User: A tyrosine on one of my target's loops lies against the first helix of my binder. The target is a rhodanese-like domain-containing protein from Sphingobacterium, possibly just one domain of it.

Target sequence: MALEATGAVILDARSSEEFKAGYIPKSIHIGWKGPFKIWVQKIFMDKHQPIIYVADHSSITLVFEMLTELGYTQVLGYLHDGVDSYKKQYLLNTVDEVDAATYLDLSTKGQIIDVRSEKEFAEGHIDNAMNFPLKDLGNFNINLPEYNNYYVQCLSGYRSMIAISILKAKGIENVVNIKGGYQALKKIKEEK

Starting binder: DEEKLIFFLLVFSLIELYKNGKISKEEFAKKFKIAILVFSNNGKNYEKIIKIAEKLFEKIKKQ

How do they fit together?

Model: Every structure and binding verdict here comes from computation, with nothing measured in an experiment. That tyrosine is target Y78, and binder S13 hydrogen-bonds to its backbone. The binder's first helix also runs past target L3, H80, Y86 and Y90, while its second covers a largely hydrophobic patch around target I52 and L76. Each mutant is compared with the parent, meaning the best design so far.

User: What happens with L to Q at position 9 and K to R at position 31?

Model: The modelled interaction gets much stronger, and this mutant becomes the parent. Binder L9 lies against target L79, H80 and S85. Glutamine stays beside L79 and H80 and adds hydrogen bonds to target D81, so an amide plausibly suits this polar loop. Binder R31, like the lysine, touches target F64 and bonds to the V75 backbone. The new contacts point toward position 9, though neither change is tested alone.

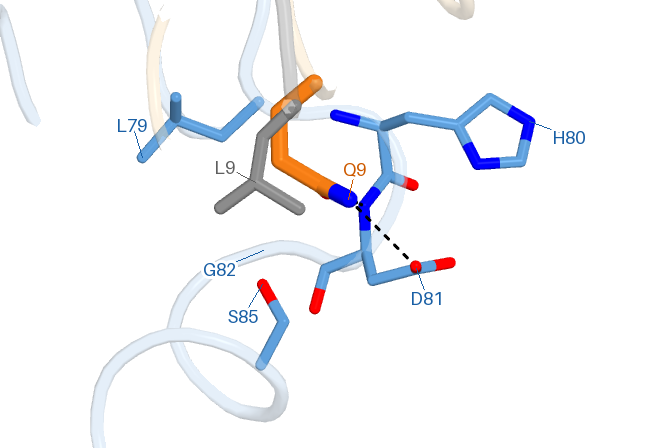
L to Q at position 9 near target L79, H80 and D81, with the old side chain gray, the new one orange and target residues blue. These views use one predicted model apiece and draw its polar contacts as dashes; only those that persist from model to model count as bonds in the text.

User: And L to V at position 10?

Model: This gives a stronger modelled interaction, so valine is carried forward. In the first helix, binder L10 touches target I52, L76 and G77; valine keeps I52 and L76 and gives up G77. A shorter hydrophobic side chain may sit more comfortably against these strand and loop residues.

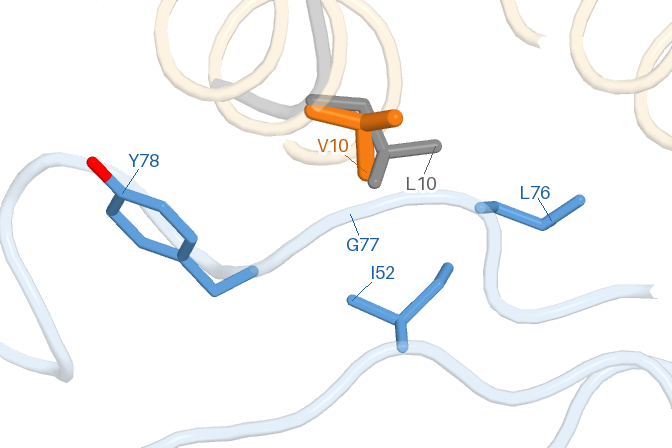
L to V at position 10, with target I52, L76, G77 and Y78.

User: What about L to V at position 5, K to V at position 22 and A to G at position 35?

Model: Together they make the modelled interaction stronger, and all join the parent. Binder position 5 shifts from target Y86 to S85, while binder I6 picks up Y86. In the binder's loop, V22 keeps the lysine's contact with target T61 and adds F64, a natural partner for a nonpolar side chain. Position 35 only grazes target L76 either way. The credit cannot be divided.

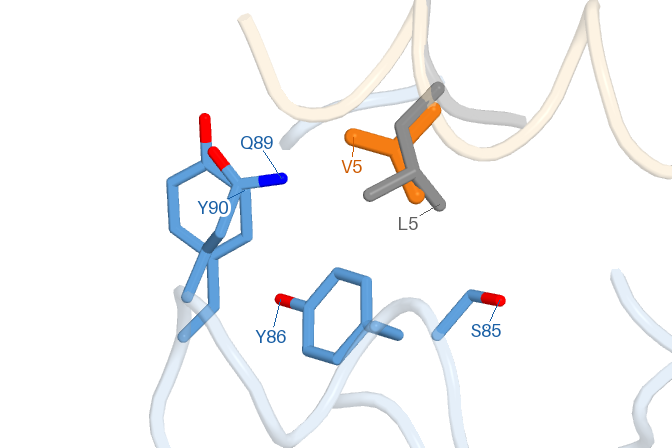
L to V at position 5, with target S85, Y86, Q89 and Y90.

User: How about I to V at position 6 with S to T at position 13?

Model: The modelled interaction gets much weaker, so the parent stays. No reliable bound arrangement emerges, leaving only the old contacts to reason from. Binder I6 rests against target L3 and Y86, and S13 fits against Y78. Valine may be too short, or threonine's extra methyl may crowd the target loop.

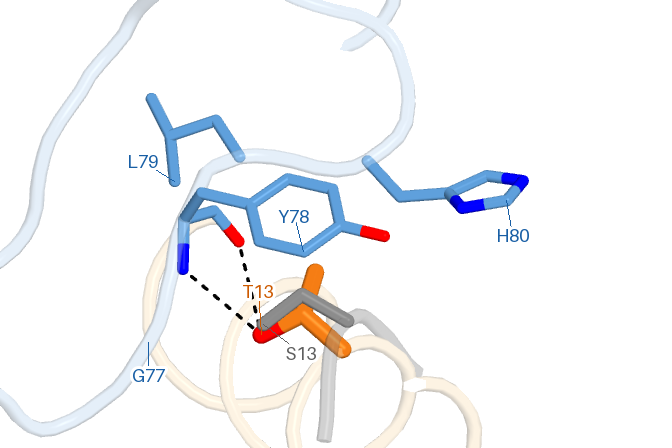
S to T at position 13, with target G77, Y78, L79 and H80.

User: Suppose I change E to P at position 2 and F to K at position 12?

Model: That pair leaves the modelled interaction weaker and is dropped. Binder P2 still touches target A2, Y86 and Y90 but lacks the hydrogen bonds E2 makes to those tyrosines. Binder K12 stays against target H80, as the phenylalanine does, and adds a salt bridge to D81. Elsewhere, binder N41 loses target T6. The added charge pairing is not enough to put this mutant ahead.

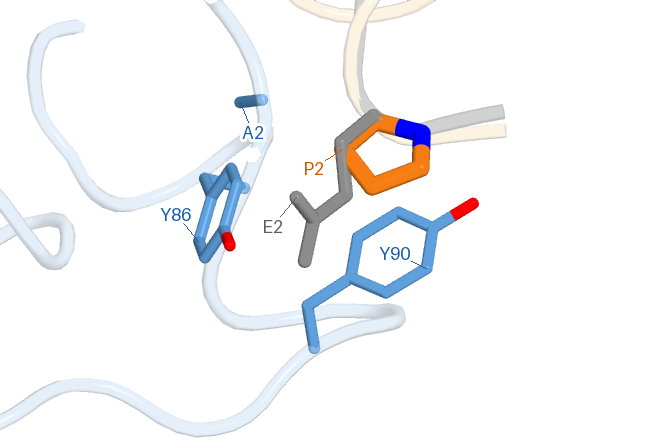
E to P at position 2, beside target A2, Y86 and Y90.

User: What does E to P at position 2 do with V to A at position 38?

Model: A much weaker modelled interaction results. Proline again gives up the bonds to the target tyrosines. In the second helix, binder V38 spans target T6, P50 and L76, whereas alanine reaches only T6, and binder F39 loses target I52. Poorer coverage of the hydrophobic patch is a likely contributor.

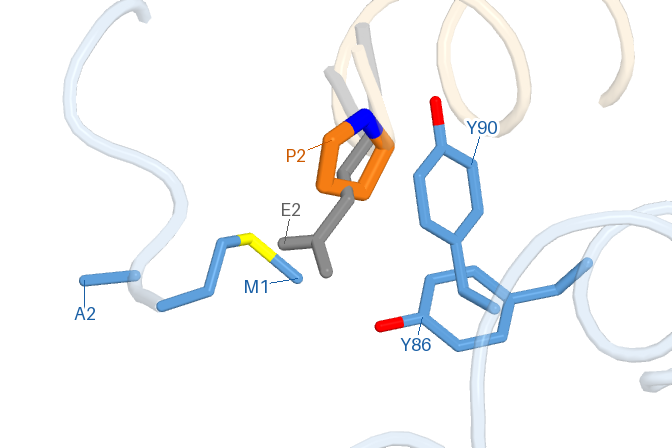
E to P at position 2, with target M1, A2, Y86 and Y90.

User: And E to P at position 2, S to G at position 13 and E to D at position 16?

Model: Here the modelled interaction gets weaker. Besides the bonds lost at position 2, glycine removes the hydroxyl that bonds to the target Y78 backbone and hardly meets that residue. Binder D16 gains a hydrogen bond to Y78, which the parent's E16 only brushes, but that apparently does not make up for the losses.

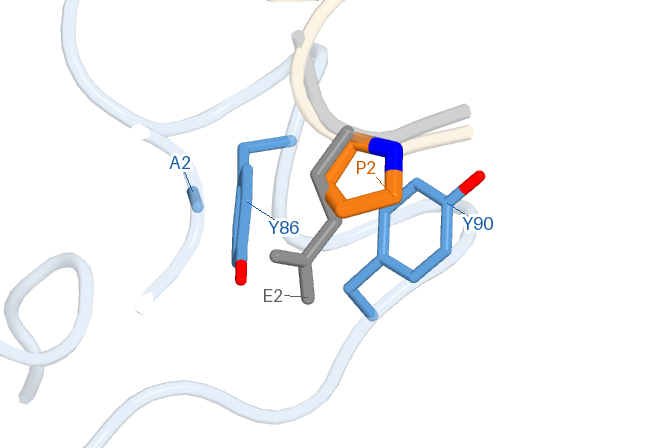
E to P at position 2, shown with target A2, Y86 and Y90.

User: What if E to P at position 2 comes with I to Q at position 34?

Model: The modelled interaction stays about the same, and the parent is kept. Binder I34 touches target Q74 and L76; glutamine keeps Q74 and trades L76 for a hydrogen bond to the T73 backbone. Proline again lacks the tyrosine bonds. Either both changes are tolerated or they offset each other, so proline cannot simply be blamed for the earlier losses.

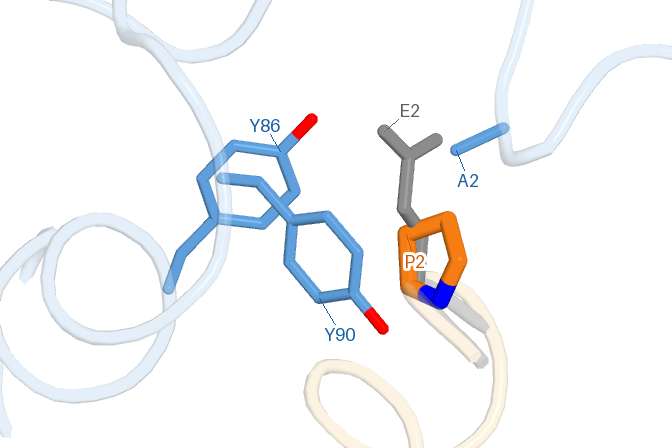
E to P at position 2, next to target A2, Y86 and Y90.

User: How does the binder fare with D to M at position 1 and N to D at position 42?

Model: Its modelled interaction gets much weaker. Binder position 1 bonds to target Y90 through its backbone, which methionine preserves. Binder N42 rests against target A5 and T6, but aspartate makes no lasting contact, and neighbouring N41 loses T6 too. A negative charge may be unwelcome beside these uncharged residues, although the methionine could also contribute.

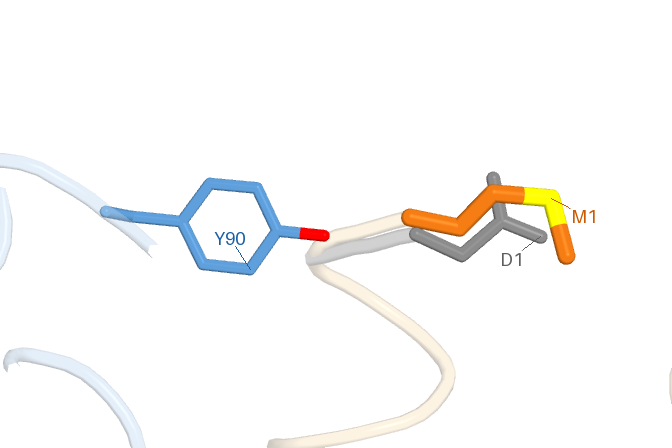
D to M at position 1, with target Y90.

User: What about V to Y at position 38 and N to V at position 41?

Model: The modelled interaction ends up far weaker. Binder Y38 keeps target L76 but loses T6 and P50. Binder V41 cannot replace the asparagine's hydrogen bond to the target T6 backbone and loses steady contact. Binder F39 also leaves target I52 and L76, suggesting that the bulky ring, the missing bond or both unseat the second helix.

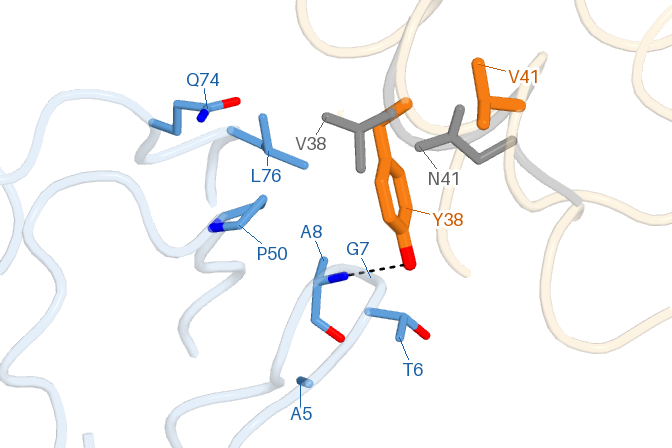
V to Y at position 38 and N to V at position 41, with target A5, T6, P50 and L76.

User: Take E to F at position 2, E to L at position 3 and S to R at position 13. What then?

Model: These make the modelled interaction much weaker, with no dependable placement of the binder. In the parent, binder E2 bonds to target Y86 and Y90, E3 touches target A2, and S13 sits against target Y78. Arginine may be too large for the serine's spot, but replacing both glutamates with hydrophobic residues could matter too.

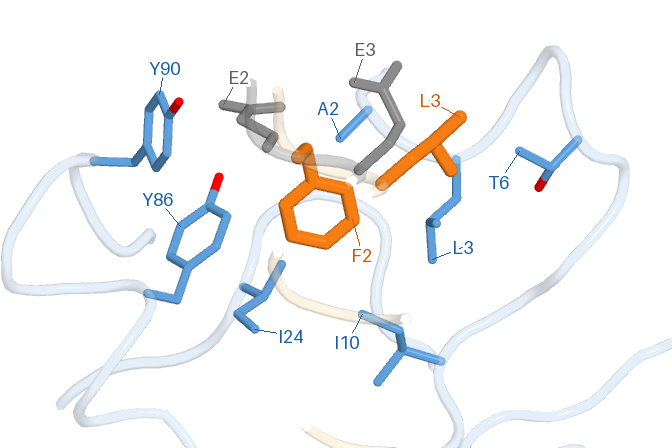
E to F at position 2 and E to L at position 3, laid onto the parent's pose near target A2, L3, Y86 and Y90.

User: And Q to L at position 9 with L to V at position 14?

Model: Expect a much weaker modelled interaction. In this parent, binder Q9 hydrogen-bonds to target S85 and the D81 backbone. Leucine touches target L79, H80 and S85 but makes neither bond. Binder position 14 only skims target L76 and G77, before and after. This agrees with the first mutant in suggesting an amide at position 9, though again it is not isolated.

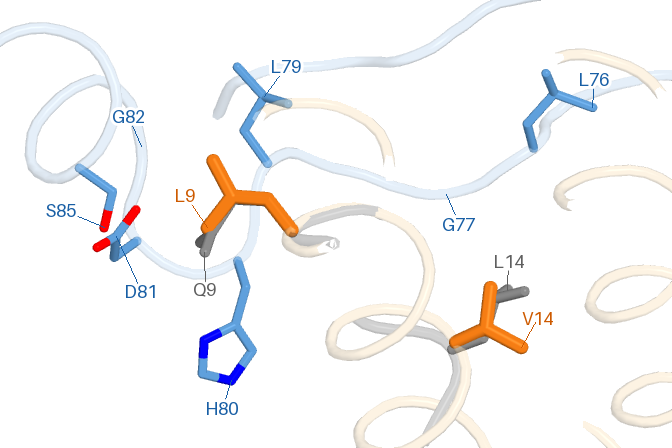
Q to L at position 9 and L to V at position 14, with target L76, L79, H80, D81 and S85.

User: What comes of I to F at position 6, S to V at position 13 and V to F at position 22?

Model: The modelled interaction gets far weaker, and the binder finds no convincing position. Rings replace binder I6, against target L3 and Y86, and binder V22, against target T61 and F64, so crowding is possible. Valine at position 13 also removes the hydroxyl that bonds to target Y78. Any of these could be responsible.

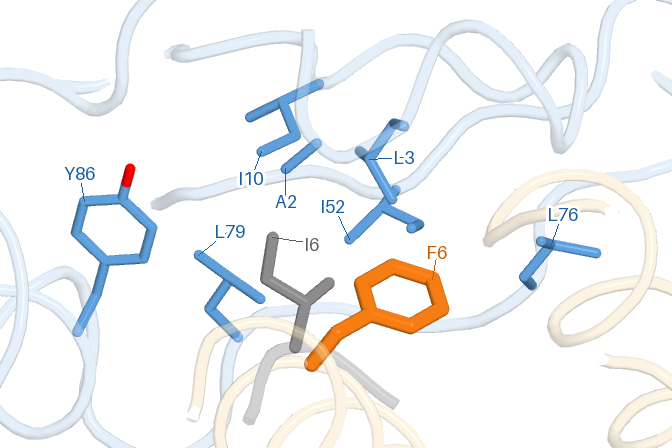
I to F at position 6, laid onto the parent's pose near target L3, I52, L79 and Y86.

User: How about V to A at position 10, N to K at position 20 and N to A at position 42?

Model: This combination gives a much weaker modelled interaction. Binder A10 keeps target I52 but loses L76, and A42 has only a faint hold on target A5 and T6, where asparagine sits firmly. Binder K20 just brushes target H57, from a position with no steady contact before. Valine may be the right size at position 10, between leucine and alanine, though the other changes blur that reading.

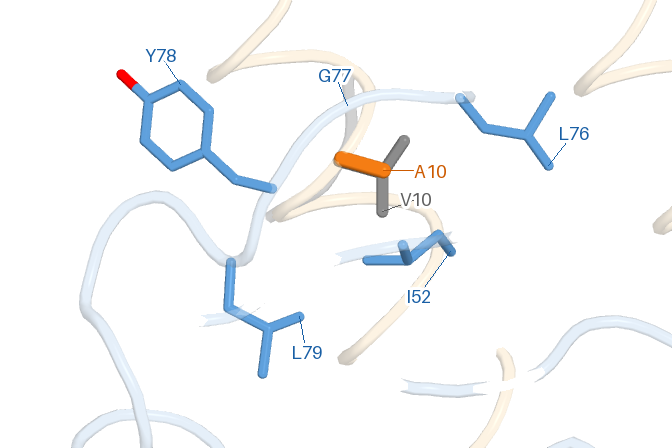
V to A at position 10, with target I52, L76, Y78 and L79.

User: What does F to H at position 39 do?

Model: On its own, it makes the modelled interaction much weaker. Binder F39 lies against target L3, I52 and L76, while histidine holds no steady contact. The cost belongs to this single change, probably because a smaller, polar ring is a poor match for those aliphatic side chains.

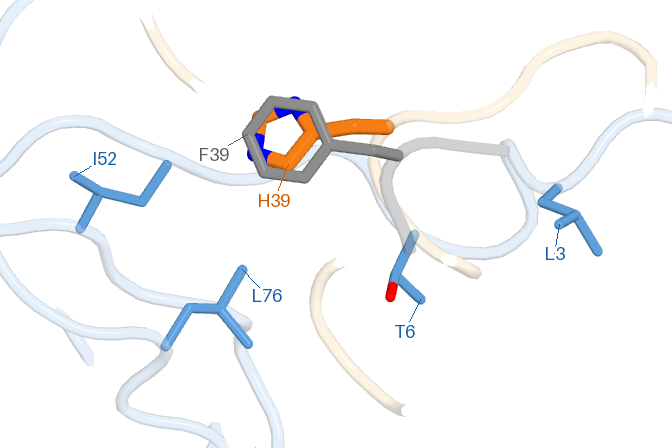
F to H at position 39, with target L3, T6, I52 and L76.

User: And V to I at position 38 with F to E at position 39?

Model: Again the modelled interaction gets much weaker. Binder E39 loses the phenylalanine's contacts, as might be expected of a charge facing a hydrophobic patch. Binder I38 keeps target T6 but loses P50 and L76. That could follow from the missing ring next door, so isoleucine itself remains unjudged.

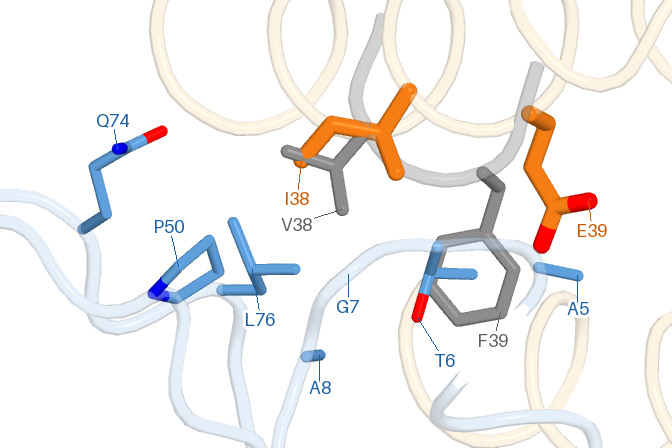
V to I at position 38 and F to E at position 39, with target T6, P50 and L76.

User: What about I to V at position 34 and F to M at position 39?

Model: The result is a far weaker modelled interaction. Binder V34 loses target Q74 and scarcely reaches L76. Binder M39 keeps no stable contact, and V38 loses target P50 and L76. Hydrophobicity alone may be insufficient at position 39, with the ring's shape mattering too, although the shorter residue at 34 may share the blame.

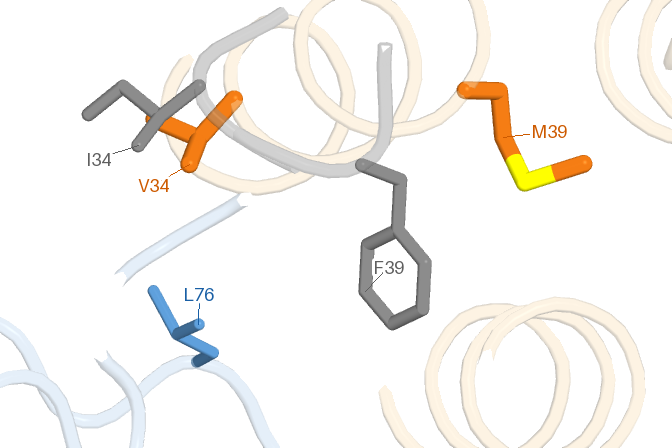
F to M at position 39 and I to V at position 34 near target L76, with the old binder laid onto the new pose.

User: What happens with E to P at position 2, F to K at position 12 and I to V at position 23?

Model: The modelled interaction gets weaker, so the parent stands. Binder P2 touches target Y86 and Y90 without bonding to them. K12 stays against target H80, this time with no salt bridge, and V23 touches target F64 just as isoleucine does. The outcome resembles that of the proline and lysine pair, so position 23 shows no clear effect.

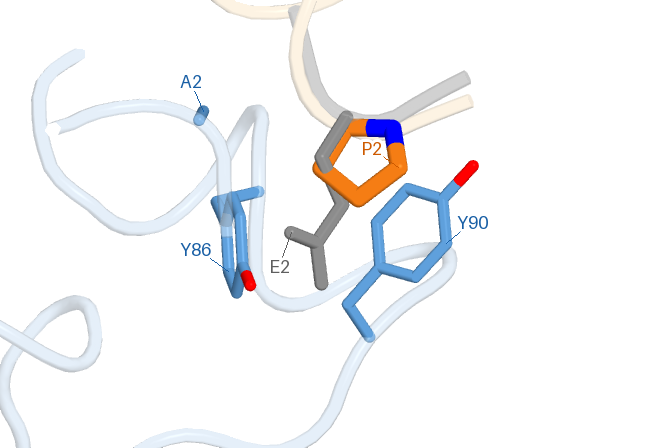
E to P at position 2, near target A2, Y86 and Y90.

User: Which design comes out best, and what does this target want?

Model: The best is the parent carrying V5, Q9, V10, V22, R31 and G35. Its modelled interaction is much stronger than the starting binder's, and its interface is predicted with confidence.

Final binder: DEEKVIFFQVVFSLIELYKNGVISKEEFAKRFKIGILVFSNNGKNYEKIIKIAEKLFEKIKKQ

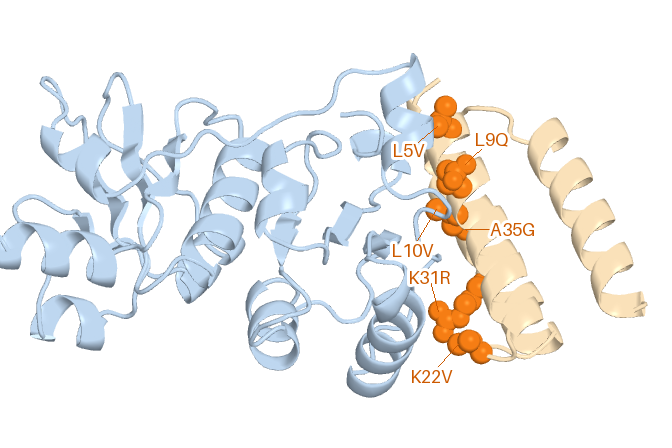
The whole final complex, with the target pale blue, the binder pale orange and side chains that differ from the start as orange spheres.

The predictions favor a closely fitted hydrophobic centre. The clearest evidence, from single changes, is for phenylalanine at binder position 39 and valine at 10, both against target I52 and L76. Combined changes suggest keeping binder V38 against target P50 and L76, I6 against target L3 and Y86, and a compact nonpolar residue at 22 near target F64.

Around that centre, they favor neutral polar side chains: binder Q9 for target D81 and S85, a small S13 for the target Y78 backbone, and N41 and N42 near target T6. Positions 2 and 34 may be more forgiving. The predictions argue against polar or charged residues at 39 and, less directly, against replacing S13, shrinking 10 or 38 to alanine, adding rings at 6 or 38, or putting a negative charge at 42.